# Side-chain swaps in a minibinder against the FMN reductase RutF

The target was RutF, an NADH-dependent FMN reductase from Hyphomicrobiales. Its binding site combined arginine-rich patches, exposed nonpolar and aromatic side chains, and loops offering backbone hydrogen bonds. All structures were predicted, and each reported effect rested on a computed assessment of the interface rather than a measurement.

Target sequence: MLKRQTIDSRDYRDAMARYAGHVQIATTAHEGVRRGVTVTAACSVSDNPGTLLVCLNHSNPHNEIFAESGVFALNSLMSGHEDLAMAFSGLEDLTVDERFARAQWDTITTGAPTLVGAAAVFDCRLIEAKIVATHTVLFGEVTGLRKGPAGPALLYLDRGYHSV

Starting minibinder, 77 residues: GLTANERARVGKEGVKRRLRREAREAFGRLESDEELVEYYERFMAEPDLGGPAEQHLDEFEDVYEELLEEFRARRRR

Computed backbone of the complex, before any changes:
């Protein structure tokens, strides 16, 4: 009988620290309540139609609003947005309103908050949410988009922020 | 001035200090290891510590393991 073996979580995280990611904020709104979460776990799925995914911790009950609203925006960050990334990652003791007050937000098509000055914004209709291990994978069809100003992007690598 | 990465480190140290302080204040009320686990899980879920968070969990897990051993030691006395 084969013993099931899994990779040690600390070893996994050490290896993933080497995997550079463009820093994003996933945002939504539902019935006057806003939510935003800093992530790097996002990627394009298809360009026909434009489709992407983002992964959110499903044990955090504040993330349930993403499925309830059925919409979300993925806001790709520029170099210079480090304080905003920190505000939405929970490393500061801030209210939701204090987090959103750190920047200007508008809307494109879905009503999800969209970041003015982001490197790119992908405004999405939720098409599927799938629980996998500790996270929910949100699949979004892009219904609005905005390309931001030229300039270096904000990356996360080796447990730190980098300008590329 | 502090770089962005220095500010992030300061923020993490602040979260760790708050975790230690609040957990220790709760020790008199907690009656089991399971209650401390539940406290930690609520702390990590509020205020949404899940950003690029997989890469930071080791440091918070280390603090939690210290607190769990401290809590167990108190109860063995």
């Amino acid at each position: 009988m084969l013993k099931r073996q899994t990779i040690d979580s600390r070893d996994y995280r050490d290896a993933m620290a080497r995997y550079a990611g463009h820093v994003q904020i996933a945002t939504t709104a539902h019935e006057g309540v806003r939510r935003g979460v800093t992530v790097t776990a996002a990627c394009s799925v298809s360009d026909n139609p434009g489709t992407l995914l983002v992964c959110l911790n499903h044990s955090n009950p504040h993330n349930e609003i993403f499925a309830e609203s059925g919409v979300f925006a993925l806001n790709s960050l520029m170099s210079g947005h480090e304080d905003l990334a920190m505000a939405f990652s929970g490393l500061e003791d801030l209210t939701v309103d204090e987090r959103f007050a750190r920047a200007q937000w508008d809307t494109i098509t879905t009503g999800a908050p969209t970041l003015v000055g982001a490197a790119a914004v992908f405004d999405c209709r939720l098409i599927e949410a799938k629980i996998v291990a500790t996270h929910t994978v949100l699949f979004g069809e892009v219904t609005g988009l905005r390309k931001g100003p030229a300039g270096p992007a904000l990356l996360y690598l080796d447990r730190g922020y980098h300008s590329v | 001035g502090l770089t962005a990465n220095e500010r992030a480190r300061v923020g993490k140290e602040g979260v760790k200090r708050r975790l230690r302080r609040e957990a220790r204040e709760a020790f008199g009320r907690l009656e089991s290891d399971e209650e401390l686990v539940e406290y930690y899980e609520r702390f990590m879920a509020e205020p949404d510590l899940g950003g690029p968070a997989e890469q930071h969990l080791d440091e918070f897990e280390d603090v939690y393991e210290e607190l769990l051993e401290e809590f167990r030691a108190r109860r063995r006395r």

Each trial was made from, and compared with, the best design up to that point, called the reference. Swapped residues always belonged to the binder.

## The binder's loop and flanking helices

Trial 1 put threonine in place of Leu49, a loop residue that grazed target Ser89, Gly90 and Leu91, and glutamate in place of Leu57, which lay against target Arg13 from helix 3. Predicted affinity was similar to that of the reference, which was retained. The variant could not be placed reliably, but neither leucine appeared essential.

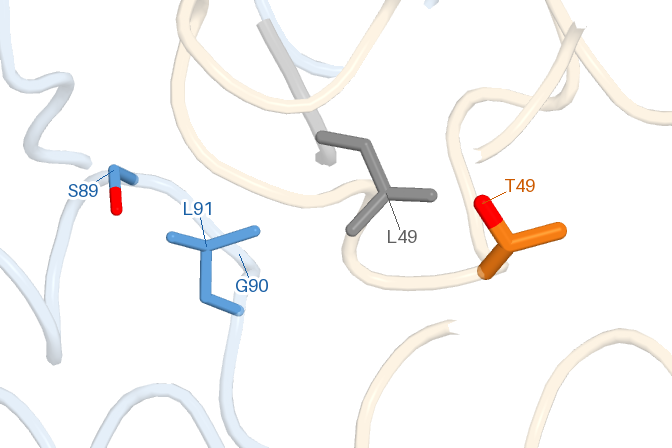
Threonine (orange) in place of Leu49 (gray), overlaid on the reference pose beside target Ser89, Gly90 and Leu91 (blue). Only one of the repeated predictions is pictured each time, with dashes for its possible hydrogen bonds; a bond that most other predictions lack is treated as absent in the text.

Trial 2 combined isoleucine in place of Leu49 with proline in place of Asn5. This helix 1 asparagine rested on target Gly160 and Tyr161 and hydrogen-bonded to the latter's backbone. Modeling suggested that the pair loosened binding. No dependable pose emerged, although proline's inability to donate a hydrogen bond offered a possible reason.

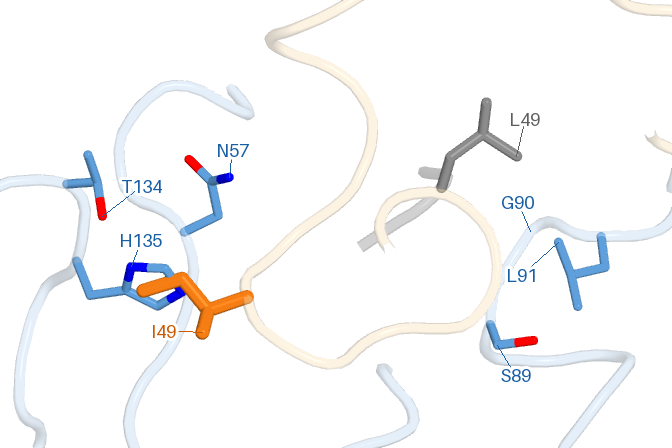
Isoleucine in place of Leu49, overlaid on the reference pose near target Asn57, Ser89, Leu91 and His135.

Trial 3 introduced aspartate in place of Gly51 and tryptophan in place of Glu54, both in helix 3. The glycine had brushed target Thr38 and Val39, and the glutamate target Arg13 and His135. The computed verdict was reduced binding. With the geometry uncertain, crowding by the bulky indole remained a conjecture.

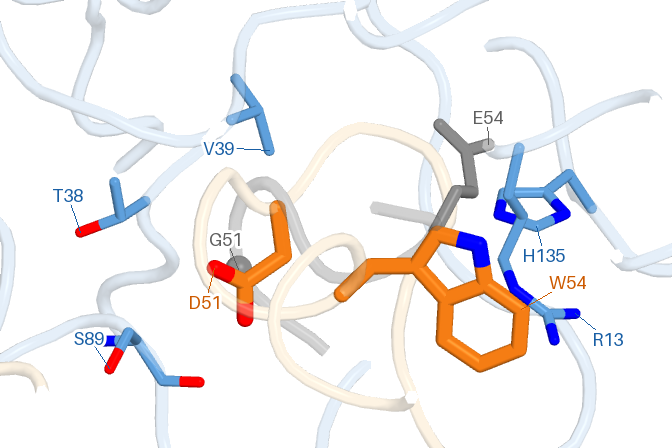
Aspartate in place of Gly51 and tryptophan in place of Glu54, with target Arg13, Thr38, Val39 and His135.

Trial 4 tested tyrosine in place of Asn5 and histidine in place of Asp48. From the loop, Asp48 formed salt bridges with target Arg35 and Arg99 and hydrogen bonds with target Asn60 and Gly90. Predicted affinity was lower than for the reference. The new contacts were unresolved, but histidine lacked the negative charge that presumably suited those arginines.

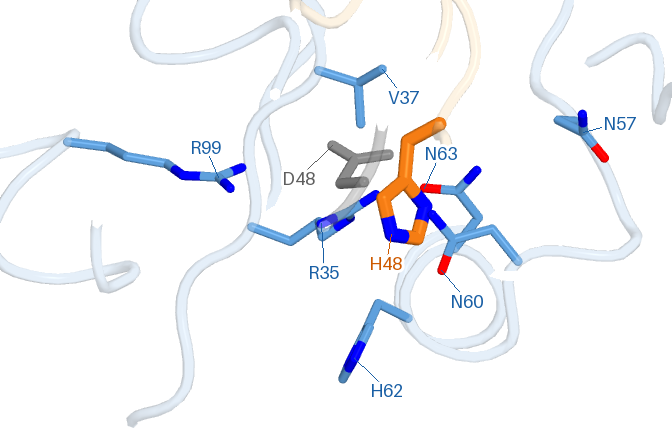
Histidine in place of Asp48, overlaid on the reference pose among target Arg35, Asn60, His62 and Arg99.

Trial 5 put leucine in place of Asn5 and lysine in place of Arg7, which paired with target Asp83 and leaned on target Met86. The model suggested looser binding, without settling on a pose. Lysine conserved the charge, so loss of the asparagine amide was a plausible cause, though the swaps were not separated.

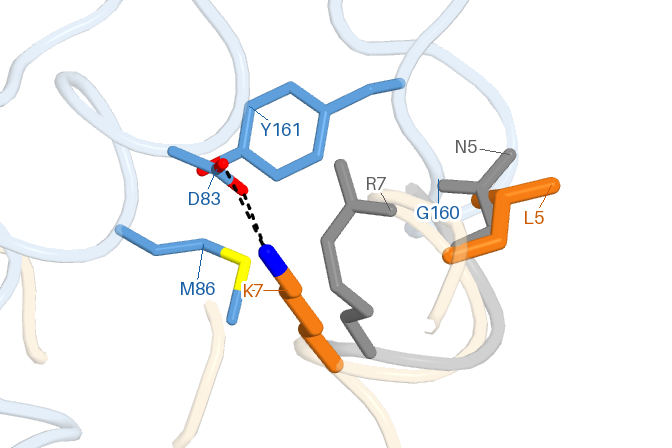
Leucine in place of Asn5 and lysine in place of Arg7, with target Asp83, Met86, Gly160 and Tyr161.

Trial 6 placed leucine in place of Phe60, which touched target Leu91, and glycine in place of Glu65, a salt-bridge partner of target Arg10. The predicted verdict was essentially unchanged binding, and the reference stood. Neither new residue held a steady contact, and binder His56 exchanged its hydrogen bond to target Tyr156 for packing against target Leu91. The original contacts therefore seemed dispensable.

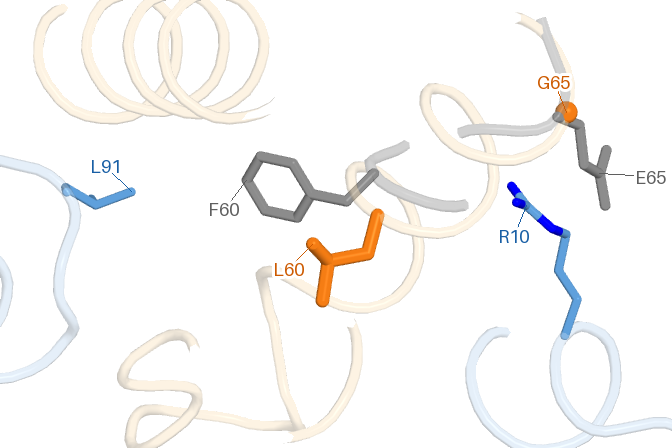
Leucine in place of Phe60 and glycine in place of Glu65, with target Arg10 and Leu91.

Trial 7 put arginine in place of Asp48, the partner of target Arg35 and Arg99, and glycine in place of the lightly engaged Leu49. Expected affinity fell below that of the reference. No reliable pose was obtained, but charge repulsion and a more flexible loop could each have contributed.

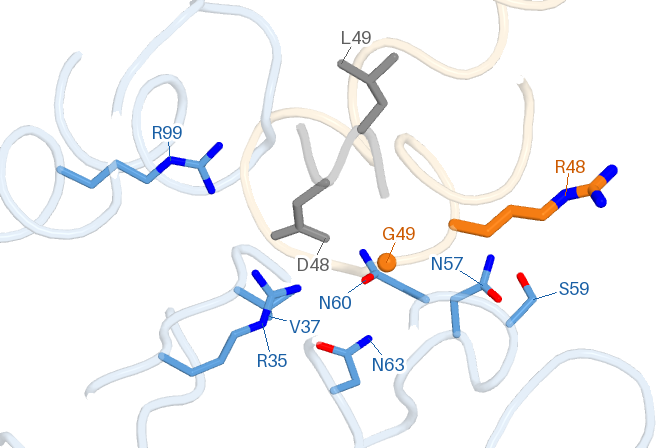
Arginine in place of Asp48 and glycine in place of Leu49, overlaid on the reference pose near target Arg35, Asn60 and Arg99.

Trial 8 paired aspartate in place of Gly51 with tyrosine in place of Asp58. Asp58 had touched target Arg10 and formed salt bridges with target Arg13 and Arg159, while lying near the like-charged target Asp14. The modeled complex suggested tighter binding, and the variant became the reference. Asp51 made no persistent contact and Tyr58 only skimmed those arginines. Relief of repulsion was conceivable, but the contacts did not clearly explain the gain.

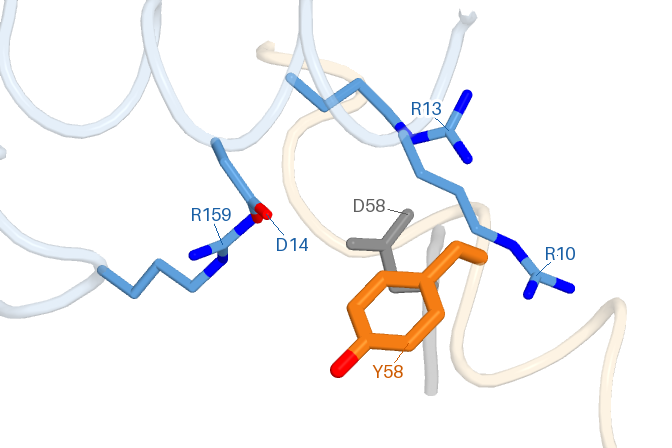
Tyrosine in place of Asp58, with target Arg10, Arg13, Asp14 and Arg159.

## Helix 1 and the target surface around Met86 and Tyr161

Trial 9 introduced lysine in place of Asn5, still bonded to the target Tyr161 backbone, and glutamine in place of Leu49, which grazed target Ser89 and Gly90. The computed verdict was greatly reduced binding. The variant's placement was uncertain, but lysine may have been unable to reproduce the short amide's fit.

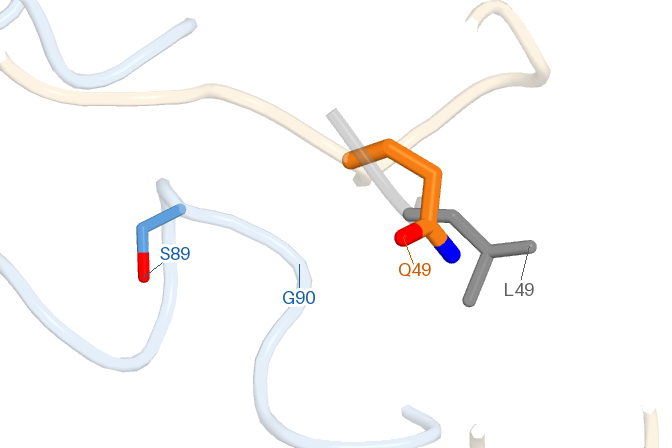
Glutamine in place of Leu49, with target Ser89 and Gly90.

Trial 10 put tyrosine in place of both Asn5 and Lys12, the latter having rested against target Leu91. Predicted affinity was lower than for the reference, and no trustworthy pose resulted. Every variant lacking Asn5 had fared worse, which implicated that residue, although it was never swapped alone.

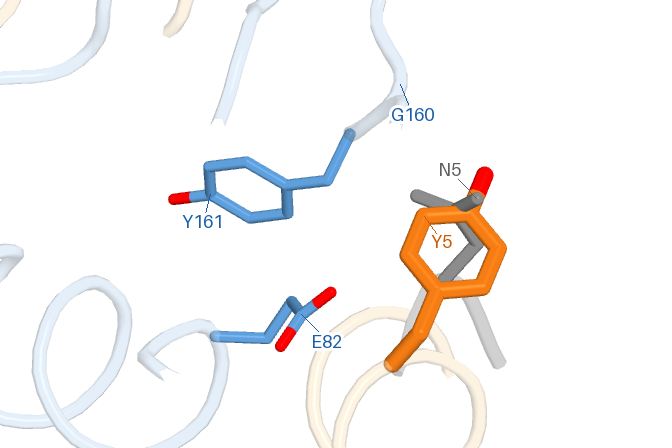
Tyrosine in place of Asn5, with target Glu82, Gly160 and Tyr161.

Trial 11 tested leucine in place of Ala8, which contacted target Met86, and alanine in place of Pro47, a helix 2 residue just reaching target Asn60 and Arg99. The modeled complex indicated tighter binding, and both swaps were carried forward. In a shifted pose, Leu8 spanned target Met86 and Tyr161, Ala47 stayed peripheral, and binder Lys12 gained hydrogen bonds to target Tyr156 and Arg159. Fuller coverage of the nonpolar patch probably helped, though removing proline might also have let the backbone adjust.

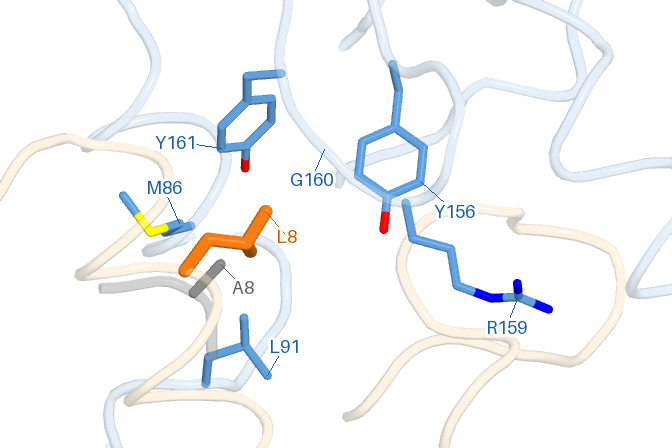
Leucine in place of Ala8, with target Met86, Leu91, Tyr156 and Tyr161.

## Helix 3 and its neighbors

Trial 12 put leucine in place of Glu54, then hydrogen-bonded to target Thr40, and proline in place of Glu59, which lay against target Arg159. The predicted verdict was reduced binding. The pose moved, with Leu54 only brushing Thr40 and Pro59 keeping the Arg159 contact. As in trial 3, position 54 may have needed its polar group, and proline could also have strained the helix.

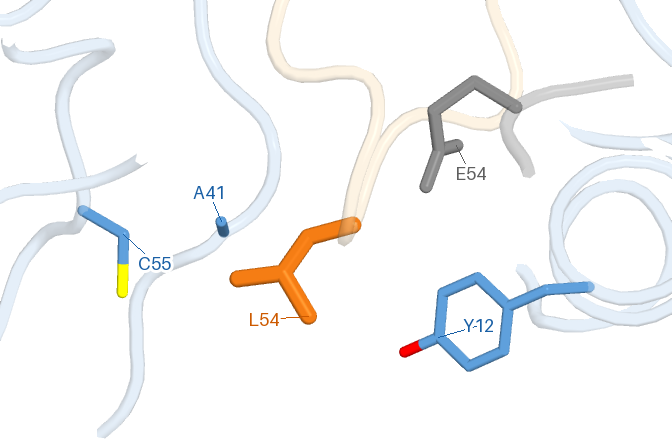
Leucine in place of Glu54, with the earlier binder overlaid on the new pose near target Tyr12, Ala41 and Cys55.

Trial 13 combined isoleucine in place of Lys12 with aspartate in place of Tyr58. The lysine had touched target Leu91 and bonded to target Tyr156 and Arg159, while the tyrosine by then lay on target Arg13 and Met16. Predicted affinity was higher, making this variant the reference. As the pose shifted, Ile12 kept the Leu91 contact, binder Leu8 reached Tyr156, and Asp58 regained its salt bridge to Arg13 despite the nearby target Asp14. Isoleucine plausibly suited its nonpolar partner. Since gains accompanied both directions of change at position 58, the companion swaps or the pose may have mattered more.

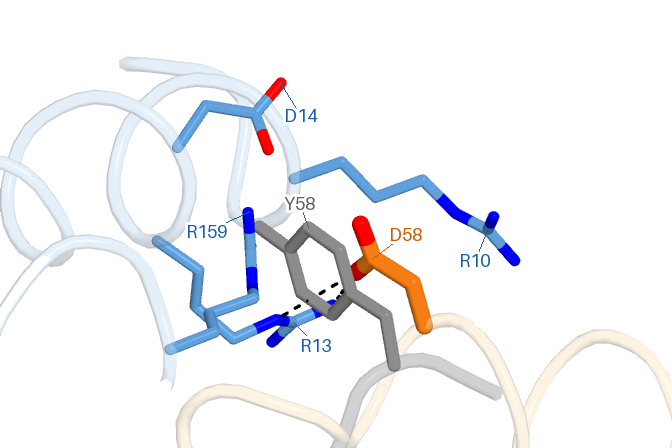
Aspartate in place of Tyr58, with the earlier binder overlaid on the new pose beside target Arg10, Arg13, Asp14 and Arg159.

Trial 14 introduced leucine in place of Ala47, which skimmed target Gly90, and serine in place of Ala53, which sat against target Leu91. The modeled complex suggested tighter binding, and both swaps were kept. Leu47 remained marginal, whereas Ser53 preserved the packing and hydrogen-bonded to the backbone of target Ser89. That small hydroxyl offered the likelier explanation, though it was not tested alone and nearby contacts also rearranged.

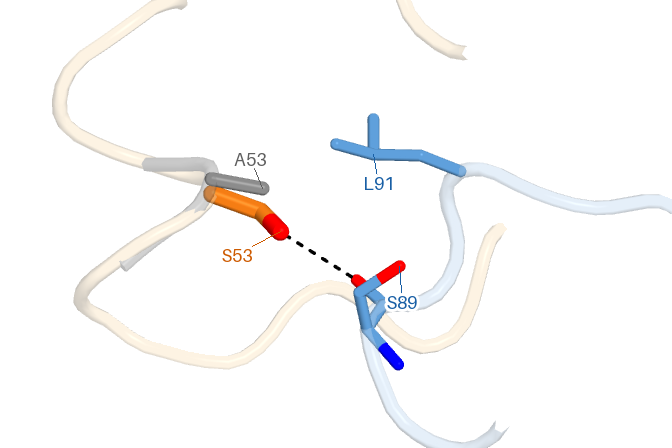
Serine in place of Ala53, with target Ser89 and Leu91.

Trial 15 put leucine in place of Asp51 and tyrosine in place of His56. Asp51 had settled against target Val39, Thr40 and Ala41, bonding to the backbone of the latter two and to the threonine side chain. His56 bonded to target Tyr156 and touched target Arg159. The computed verdict was sharply reduced binding. Leu51 merely rested on Thr40, and Tyr56 bonded to the Arg159 backbone instead of Tyr156. The lost hydrogen bonds probably outweighed their replacement.

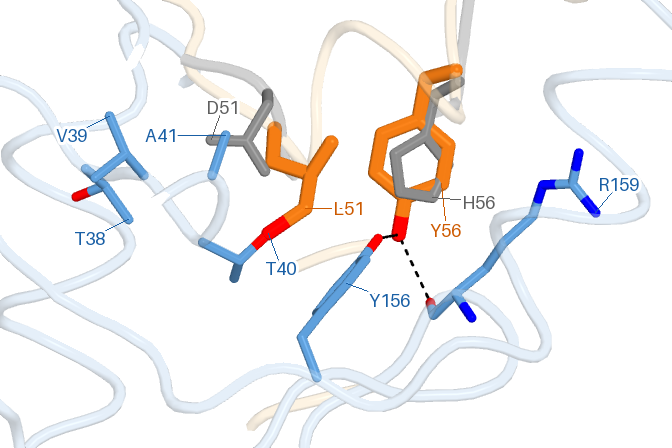
Leucine in place of Asp51 and tyrosine in place of His56, with target Thr40, Ala41, Tyr156 and Arg159.

Trial 16 tested tyrosine in place of Pro52, which nestled against target Thr38, Val39 and Tyr156, and histidine in place of Ser53, the partner of the target Ser89 backbone. Predicted affinity was lower than for the reference. Tyr52 reached further, hydrogen-bonding to target Tyr161, and His53 bonded to Ser89, but binder Asp48 lost its packing against target Arg35 and its bond to target His62. The larger rings may have unsettled the neighboring loop.

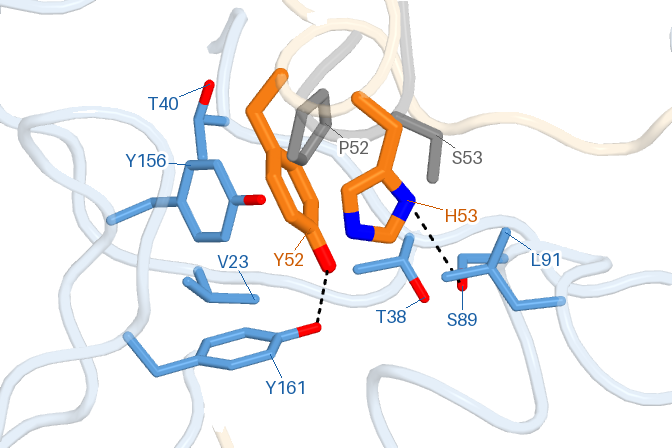
Tyrosine in place of Pro52 and histidine in place of Ser53, with target Thr38, Ser89, Leu91, Tyr156 and Tyr161.

## The whole interface

The trial 14 variant ranked best, far above the start, and had a confidently predicted interface. It carried Leu8, Ile12, Leu47, Asp51 and Ser53, with Asp58 restored.

Final sequence: GLTANERLRVGIEGVKRRLRREAREAFGRLESDEELVEYYERFMAELDLGDPSEQHLDEFEDVYEELLEEFRARRRR

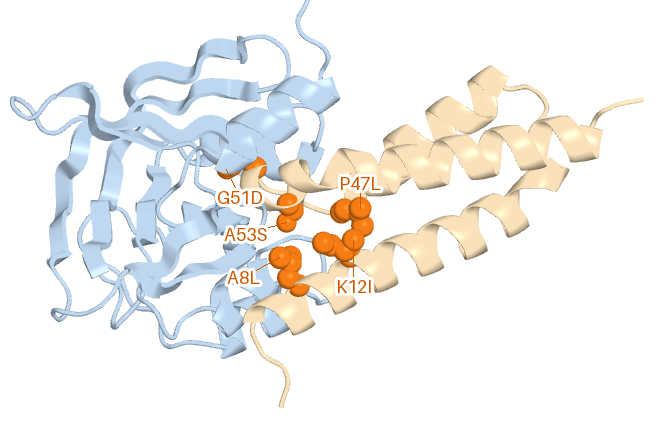
The final complex, with the target pale blue, the binder pale orange and side chains differing from the start as orange spheres.

On helix 1, the predictions favored asparagine at position 5 for the target Tyr161 backbone, and aliphatic side chains at 8 and 12 for the patch formed by target Met86, Leu91, Tyr156 and Tyr161. In the loop, they favored aspartate at 48, facing target Arg35 and Arg99. On helix 3, they preferred compact residues at 51 to 53: aspartate against target Thr40 and Ala41, then proline, then serine against target Ser89. Binder Glu54 and His56 supplied further hydrogen bonds, and acidic residues at 58, 61 and 62 complemented target Arg10 and Arg13.

Because all swaps came in pairs, these preferences remained inferences. The predictions argued against replacing Asn5, removing or reversing the charge at 48, placing nonpolar residues at 51 or 54, and crowding 52 and 53 with large rings.